Q: The target is the transcription and mRNA export factor SUS1 from Debaryomyces hansenii.

Target sequence: MTQQQDELDQIKSQIQEHLISSGNYDIINKQLKLQLYESGWFDKVTQLANRELQENSAHDTAVSFDQLFSFVKPKAEEMVPSNIKEDVLERLKDYLDDVIQ

Starting minibinder: SSEEMKKAIREEYKSRYEAAKAAAIAAWEEAGGGEDTLEELKEEINRIMIHAITQAPHQLLLYDLVDEVIEKAAKEILELDDDNN

The predicted pose of the binder on its target:
């Protein structure tokens, strides 16, 4: 069991290294950022974070980076349009199909 | 590990926030550190924090999607190896 987990981690690391060194991670990252920007996701996440800070300021409650991050992260993930997630997953699968024989 | 890498991503953006916050405070102190500009400083620190927090979630999203797909692929490879078929 532990030996199989170590082998799994080694295989994952090799694939991840190839994804990065081949330039495909950067390509997918740039495409994701463009899609999120065009969907208005960055604006919505910014508004969410700002609203939370304003609400806590109205109650004289200081907000740390960690507190705001923990509030925003799950909501930002929920805001991602499903078609953007599906497109990224499809691009990753296409890459892996080409690399893994 | 996946959790260690996600923690590292979060800490990178926290570190960027802390550095920018420290620079804003230093600039405010250099300008005299007056109570009359303290509210402007607080607003700037909030903007710095929001900026850092908006940059991290899409990086974590990509990392999670990559990790999910890679783990499935690696498990299939490992299962073929175990079956020896």
């Amino acid at each position: 069991m532990t030996q199989q987990q170590d082998e799994l981690d080694q295989i994952k690391s090799q694939i991840q290294e190839h994804l990065i060194s081949s330039g495909n991670y950067d390509i997918i990252n740039k495409q994701l950022k463009l899609q999120l920007y065009e969907s208005g996701w960055f604006d919505k996440v910014t508004q969410l974070a700002n609203r939370e800070l304003q609400e806590n300021s109205a109650h004289d409650t200081a907000v740390s980076f960690d507190q705001l991050f923990s509030f925003v992260k799950p909501k930002a993930e929920e805001m991602v349009p499903s078609n953007i997630k599906e497109d990224v997953l499809e691009r990753l699968k296409d890459y892996l199909d080409d690399v893994i024989q | 590990s996946s959790e260690e890498m996600k923690k590292a991503i979060r800490e990178e953006y926290k570190s960027r926030y802390e550095a920018a916050k420290a620079a804003a405070i230093a600039a405010w102190e250099e300008a005299g550190g007056g109570e009359d500009t303290l509210e402007e400083l607080k607003e700037e620190i909030n903007r710095i924090m929001i900026h850092a927090i908006t940059q991290a979630p899409h990086q974590l999203l990509l990392y999670d999607l990559v990790d999910e797909v890679i783990e499935k692929a690696a498990k299939e490879i490992l299962e073929l190896d175990d079956d020896n078929n």

A: The structures and binding effects described here, however plausible, are computed rather than measured.

Q: Binder D67 forms a salt bridge with target K12, and binder I77 rests on target I11 and I100. With D67E and I77W, would the modelled binder hold on more firmly?

A: No, about as firmly as before, so the start remains the incumbent, the best design so far. E67 keeps the salt bridge, while W77 trades target I100 for I15, apparently an even exchange.

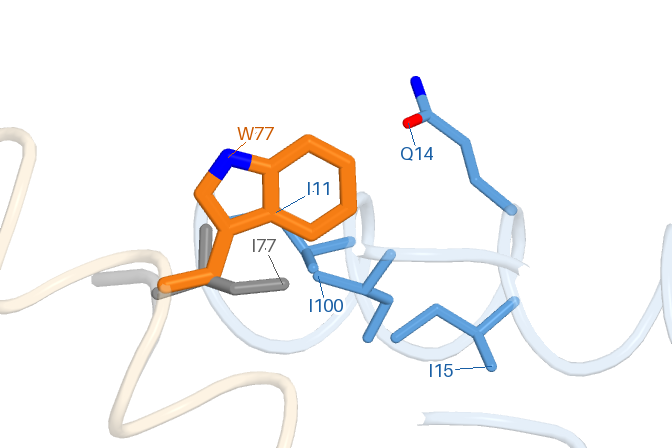
I77W beside target I11, I15 and I100, with the old side chain gray, the new one orange and target residues blue. Dashes in these pictures mark polar contacts in a single prediction; a bond that most other predictions lack is treated as absent in the text.

Q: Binder H58 touches target K33, W41 and F42, while binder E76 has no stable partner. What happens to binding with H58L and E76R?

A: Predicted binding improves, and this variant becomes the incumbent. L58 meets target L32, K33, L36 and F42, whereas R76 only grazes target Q101. Histidine may be a poor fit for this largely hydrophobic patch, though the pair does not separate the two effects.

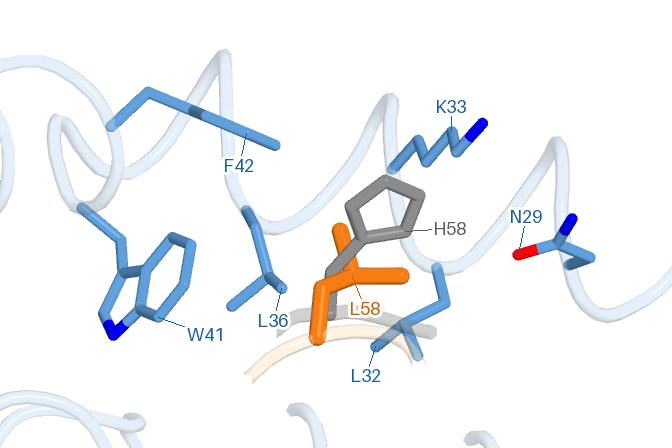
H58L among target L32, K33, L36, W41 and F42.

Q: Binder T54 lies against target F42 and V45, and binder I70 against target K12, I15 and Q16. Is binding enhanced by T54K with I70L?

A: No, it is predicted to be essentially unaltered, and neither is kept. K54 hydrogen-bonds to target T46, and L70 exchanges target K12 for L96. Losses elsewhere, including a salt bridge to target D66, may offset any gain.

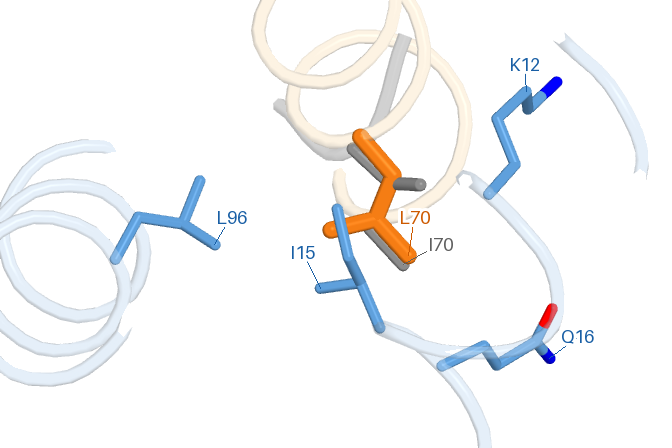
I70L with target K12, I15, Q16 and L96.

Q: Binder R10 pairs with target D66 and touches F69; binder V69 contacts target L92, K93 and L96. Do R10F and V69M tighten or loosen the modelled complex?

A: Neither, so the incumbent stays. F10 lies on target F65 and F69, where aromatic packing may compensate for the lost salt bridge. M69 shifts from target L96 to L89.

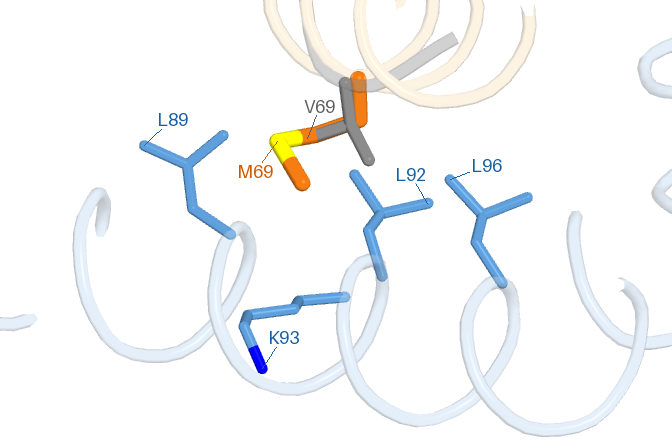
V69M with target L89, L92, K93 and L96.

Q: Binder M49 sits against target S64, F65 and L68, and binder I70 against target K12, I15 and Q16. Predict the consequence of M49Y and I70F for target engagement.

A: Weaker predicted engagement, so both are dropped. Y49 hydrogen-bonds to the target backbone from V63 to F65, and F70 reaches target L19, Y95 and L96. However, binder N46 and I50 lose target L53, suggesting that added bulk disturbs the existing fit.

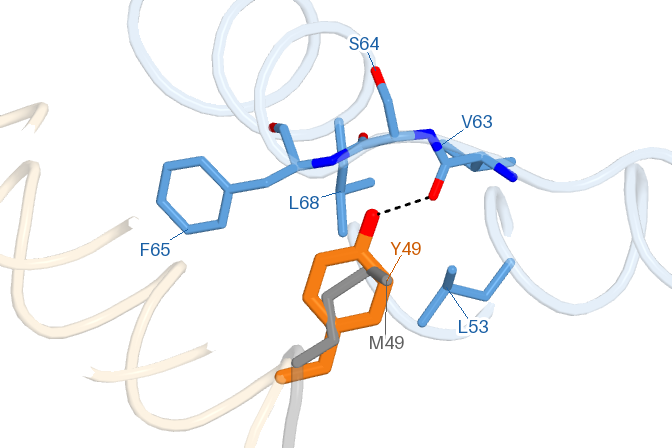
M49Y near target L53, V63, S64, F65 and L68.

Q: Binder M5 makes no lasting contact, and binder A52 just brushes target F65. Do M5Q and A52Y hurt binding?

A: No, computed binding is essentially unchanged, and the incumbent stands. Q5 only skims target Q16, and Y52 target F65, so both seem peripheral.

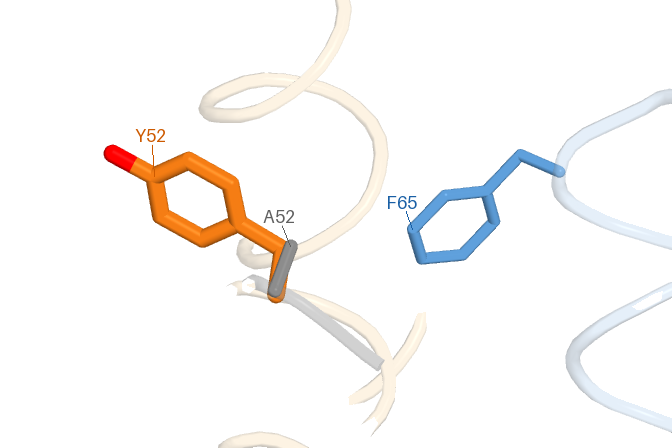
A52Y beside target F65.

Q: Binder R10 contacts target D66 and F69; I53 contacts target F65, L68, F69 and V72; and L61 contacts target L32 and V80. Would R10Y, I53V and L61I give a firmer hold?

A: Yes, slightly firmer in the prediction, and all three join the incumbent. V53 lets go of target V72, and I61 touches target E77 and V80. Y10 covers target F65 and F69 while hydrogen-bonding to D66. Tyrosine plausibly suits that mix of rings and an acid, but no single mutation can take the credit.

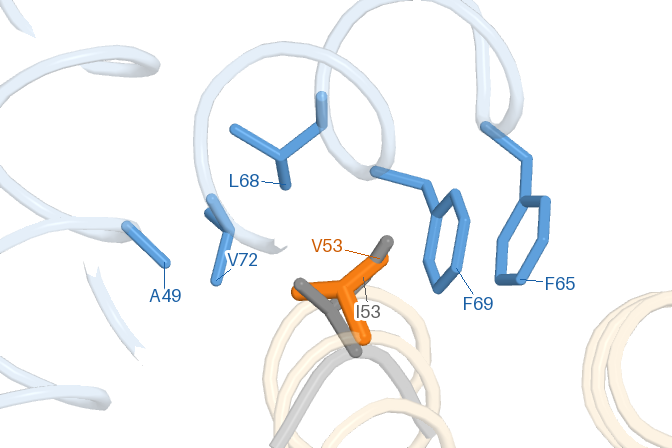
I53V with target F65, L68, F69 and V72.

Q: Binder Y63 grazes target Q16 and Y25, and binder I70 leans on target K12, I15 and Q16. What happens with Y63F and I70V?

A: Binding is expected to stay level, and neither is adopted. F63 remains marginal, and V70 keeps the same partners, so isoleucine's extra carbon seems dispensable.

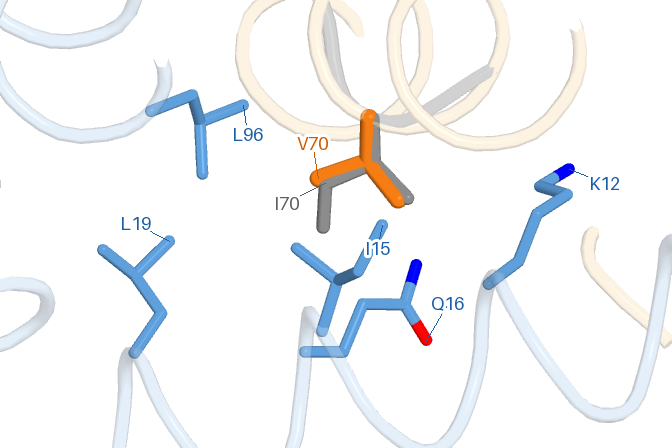
I70V with target K12, I15 and Q16.

Q: Binder P57 touches target F69 and A76. Is binding enhanced by P57L together with I70V, again at target K12, I15 and Q16?

A: Yes, predicted binding is enhanced, making this the incumbent. L57 nestles against target F69, V72 and K73, while V70 retains its neighbors. Since I70V made no evident difference alongside Y63F, P57L is the likelier cause. Leucine offers more hydrophobic surface and, unlike proline, can donate a backbone hydrogen bond within the helix.

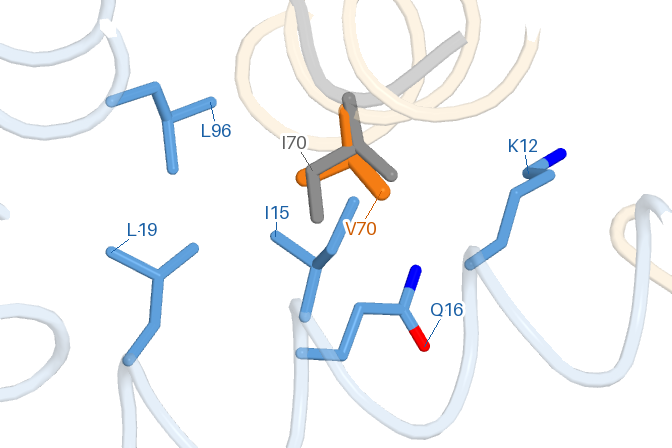
I70V amid target K12, I15, Q16, L19 and L96.

Q: Binder Y17 rests on target F65, and binder E71 forms a salt bridge with target K12. Do Y17F and E71T tighten or loosen the modelled complex?

A: Neither, and the incumbent stays. F17 still meets target F65, and T71 hydrogen-bonds to target K12, suggesting that neither the tyrosine hydroxyl nor this charge is essential.

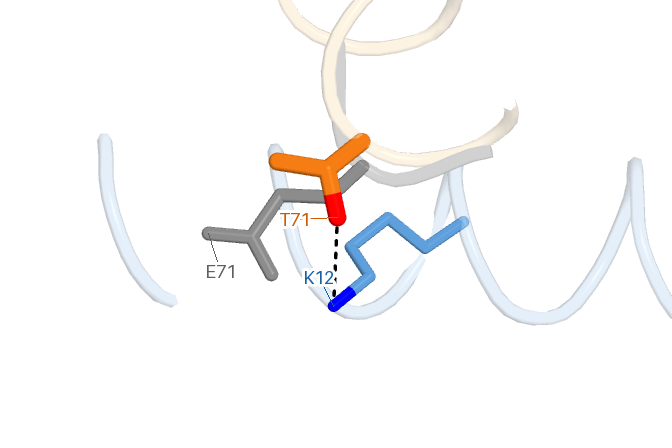
E71T beside target K12.

Q: Binder M49 contacts target S64, F65 and L68, and binder V70 contacts target K12, I15 and Q16. Predict the consequence of M49K and V70I.

A: Weaker engagement is expected, so neither is kept. K49 retains target F65 and L68 and hydrogen-bonds to the V63 backbone; I70 adds target L19. Isoleucine and valine looked interchangeable earlier, so the likelier cost is lysine's charge beside a hydrophobic surface.

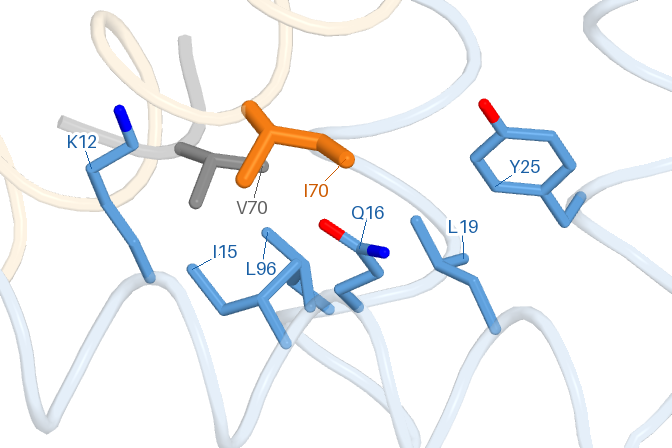
V70I with target K12, I15, Q16 and L19.

Q: Binder T54 now touches target W41 and F42, and binder L78 touches target I11. Do T54W and L78H hurt binding?

A: No, predicted binding is essentially unchanged, and the incumbent remains. W54 keeps only target F42. H78 adds target Q4 and L8 and a hydrogen bond to E7, so extra contacts need not mean a better design.

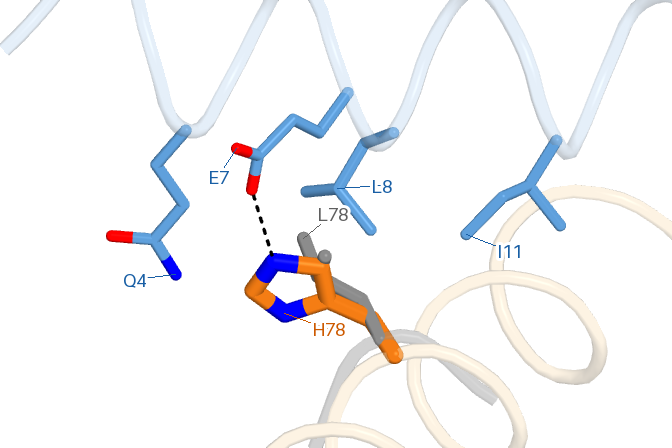
L78H with target Q4, E7, L8 and I11.

Q: Binder N46 lies against target L53, while binder R76 has no stable partner. Would N46S and R76E give a firmer hold?

A: No, the modelled hold is about the same, and neither carries forward. S46 nearly loses target L53, and E76 stays unengaged. This reversal points to H58L as the source of the earlier gain.

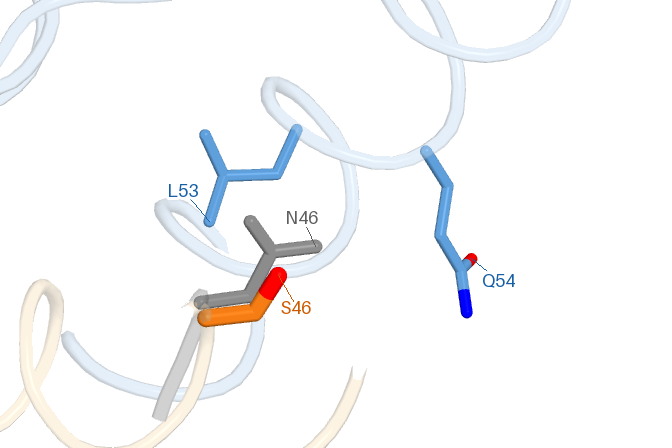
N46S near target L53 and Q54.

Q: Binder V53 sits on target F65, L68 and F69. What happens when V53I accompanies N46S, next to target L53?

A: Predicted binding stays level, leaving the incumbent in place. I53 has the same partners, and S46 again only brushes target L53. The earlier slight gain therefore probably owed little to I53V.

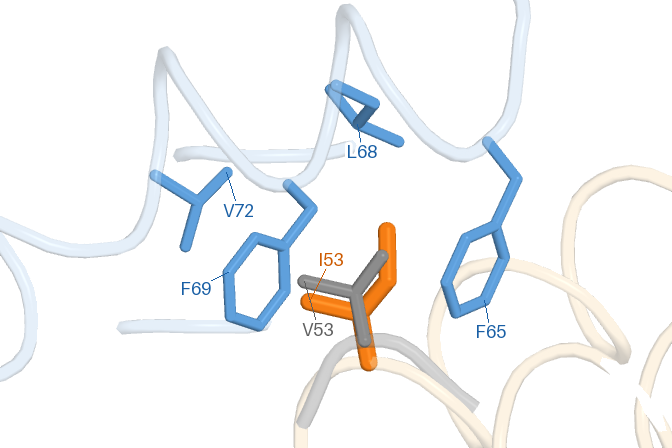
V53I with target F65, L68, F69 and V72.

Q: Binder Y10 engages target F65, D66 and F69, and binder V66 touches target Y25 and L92. Is binding enhanced by Y10N with V66L?

A: No, predicted binding is diminished, and both are discarded. L66 adds target Q16 and L19, but N10 hardly reaches tyrosine's partners. Losing the ring is a plausible cause, although crowding by leucine cannot be excluded.

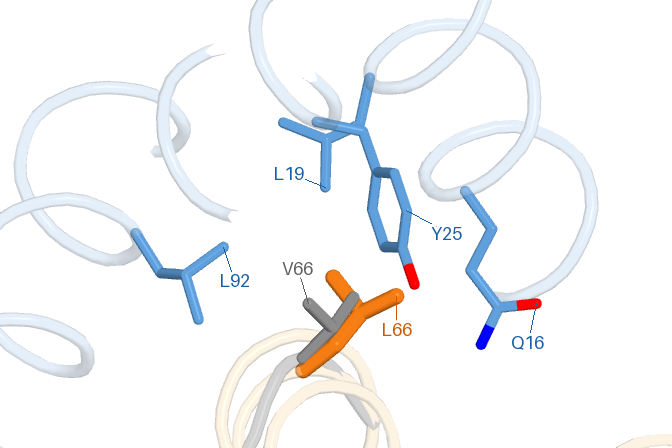
V66L with target Q16, L19, Y25 and L92.

Q: Binder Y10 has those same partners, L65 meets target K85, V88 and L89, and A74 meets target I11 and K12. Do Y10V, L65Y and A74F tighten or loosen the modelled complex?

A: They probably loosen it, so the incumbent stays. V10 retains only target F69, Y65 keeps its neighbors, and F74 meets target Q4, L8 and I11. The missing ring at position 10 may matter, as may the loss of binder D67's salt bridge to target K12.

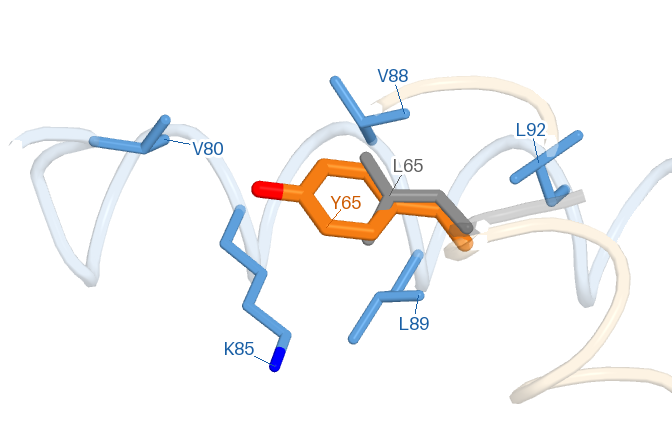
L65Y with target K85, V88 and L89.

Q: Binder L58 now contacts target L32 and K33, and binder E68 skims target L89. Predict the consequence of L58Q and E68L.

A: No change in engagement is expected, and neither is retained. L68 remains marginal. Q58 hydrogen-bonds to target N29 and touches K33, W41 and F42, so this site apparently accepts a flexible polar side chain too.

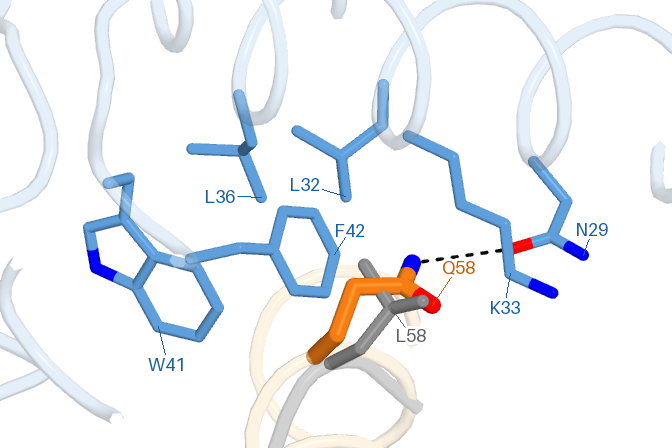
L58Q among target N29, K33, W41 and F42.

Q: Binder Y17 leans on target F65, and binder V70 on target K12, I15 and Q16. Do Y17V and V70W hurt binding?

A: Yes, they hurt predicted binding and are dropped. V17 still touches target F65 and W70 adds target L19, but binder L58 loses target L32 and binder Q59 its hydrogen bond to target N29. Tryptophan may be too bulky or valine too small; the contacts do not settle which.

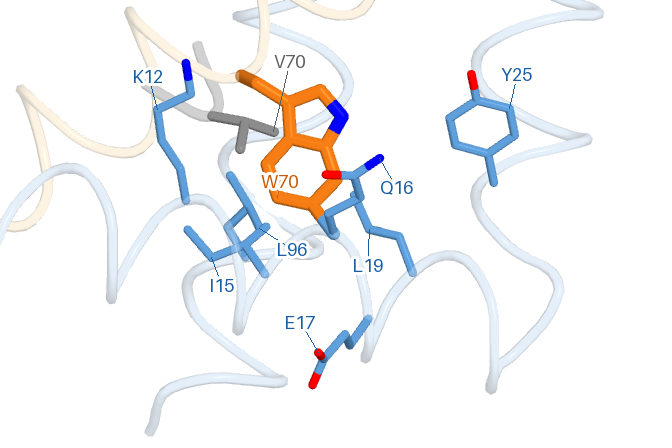
V70W with target K12, I15, Q16 and L19.

Q: Which design is best overall?

A: The incumbent carrying R10Y, I53V, P57L, H58L, L61I, I70V and E76R. It is predicted to bind far better than the start, with a confidently modelled interface.

Its sequence: SSEEMKKAIYEEYKSRYEAAKAAAIAAWEEAGGGEDTLEELKEEINRIMIHAVTQALLQLILYDLVDEVVEKAAKRILELDDDNN

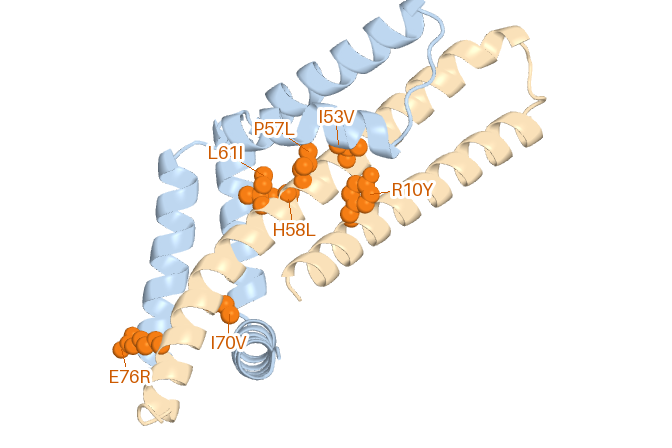
The final complex, with the target pale blue, the binder pale orange and side chains that differ from the start as orange spheres.

Q: What does this target want from a binder?

A: The predictions favor hydrophobic coverage of target F65, L68 and F69, using binder methionine at 49, valine or isoleucine at 53, leucine rather than proline at 57, and aromatic rings at 10 and 17. At 58, near target K33, they favor leucine over histidine and tolerate glutamine.

Farther along that helix, binder L62, L65, V66, V69 and V70 supply compact hydrophobic packing. Around it, binder K14 pairs with target D66, and binder D67 and E71 with target K12, though threonine also serves at 71.

The predictions disfavor variants with small residues at 10, lysine or tyrosine at 49, or large aromatics at 70. Each of those came with other mutations, so the individual blame remains an inference.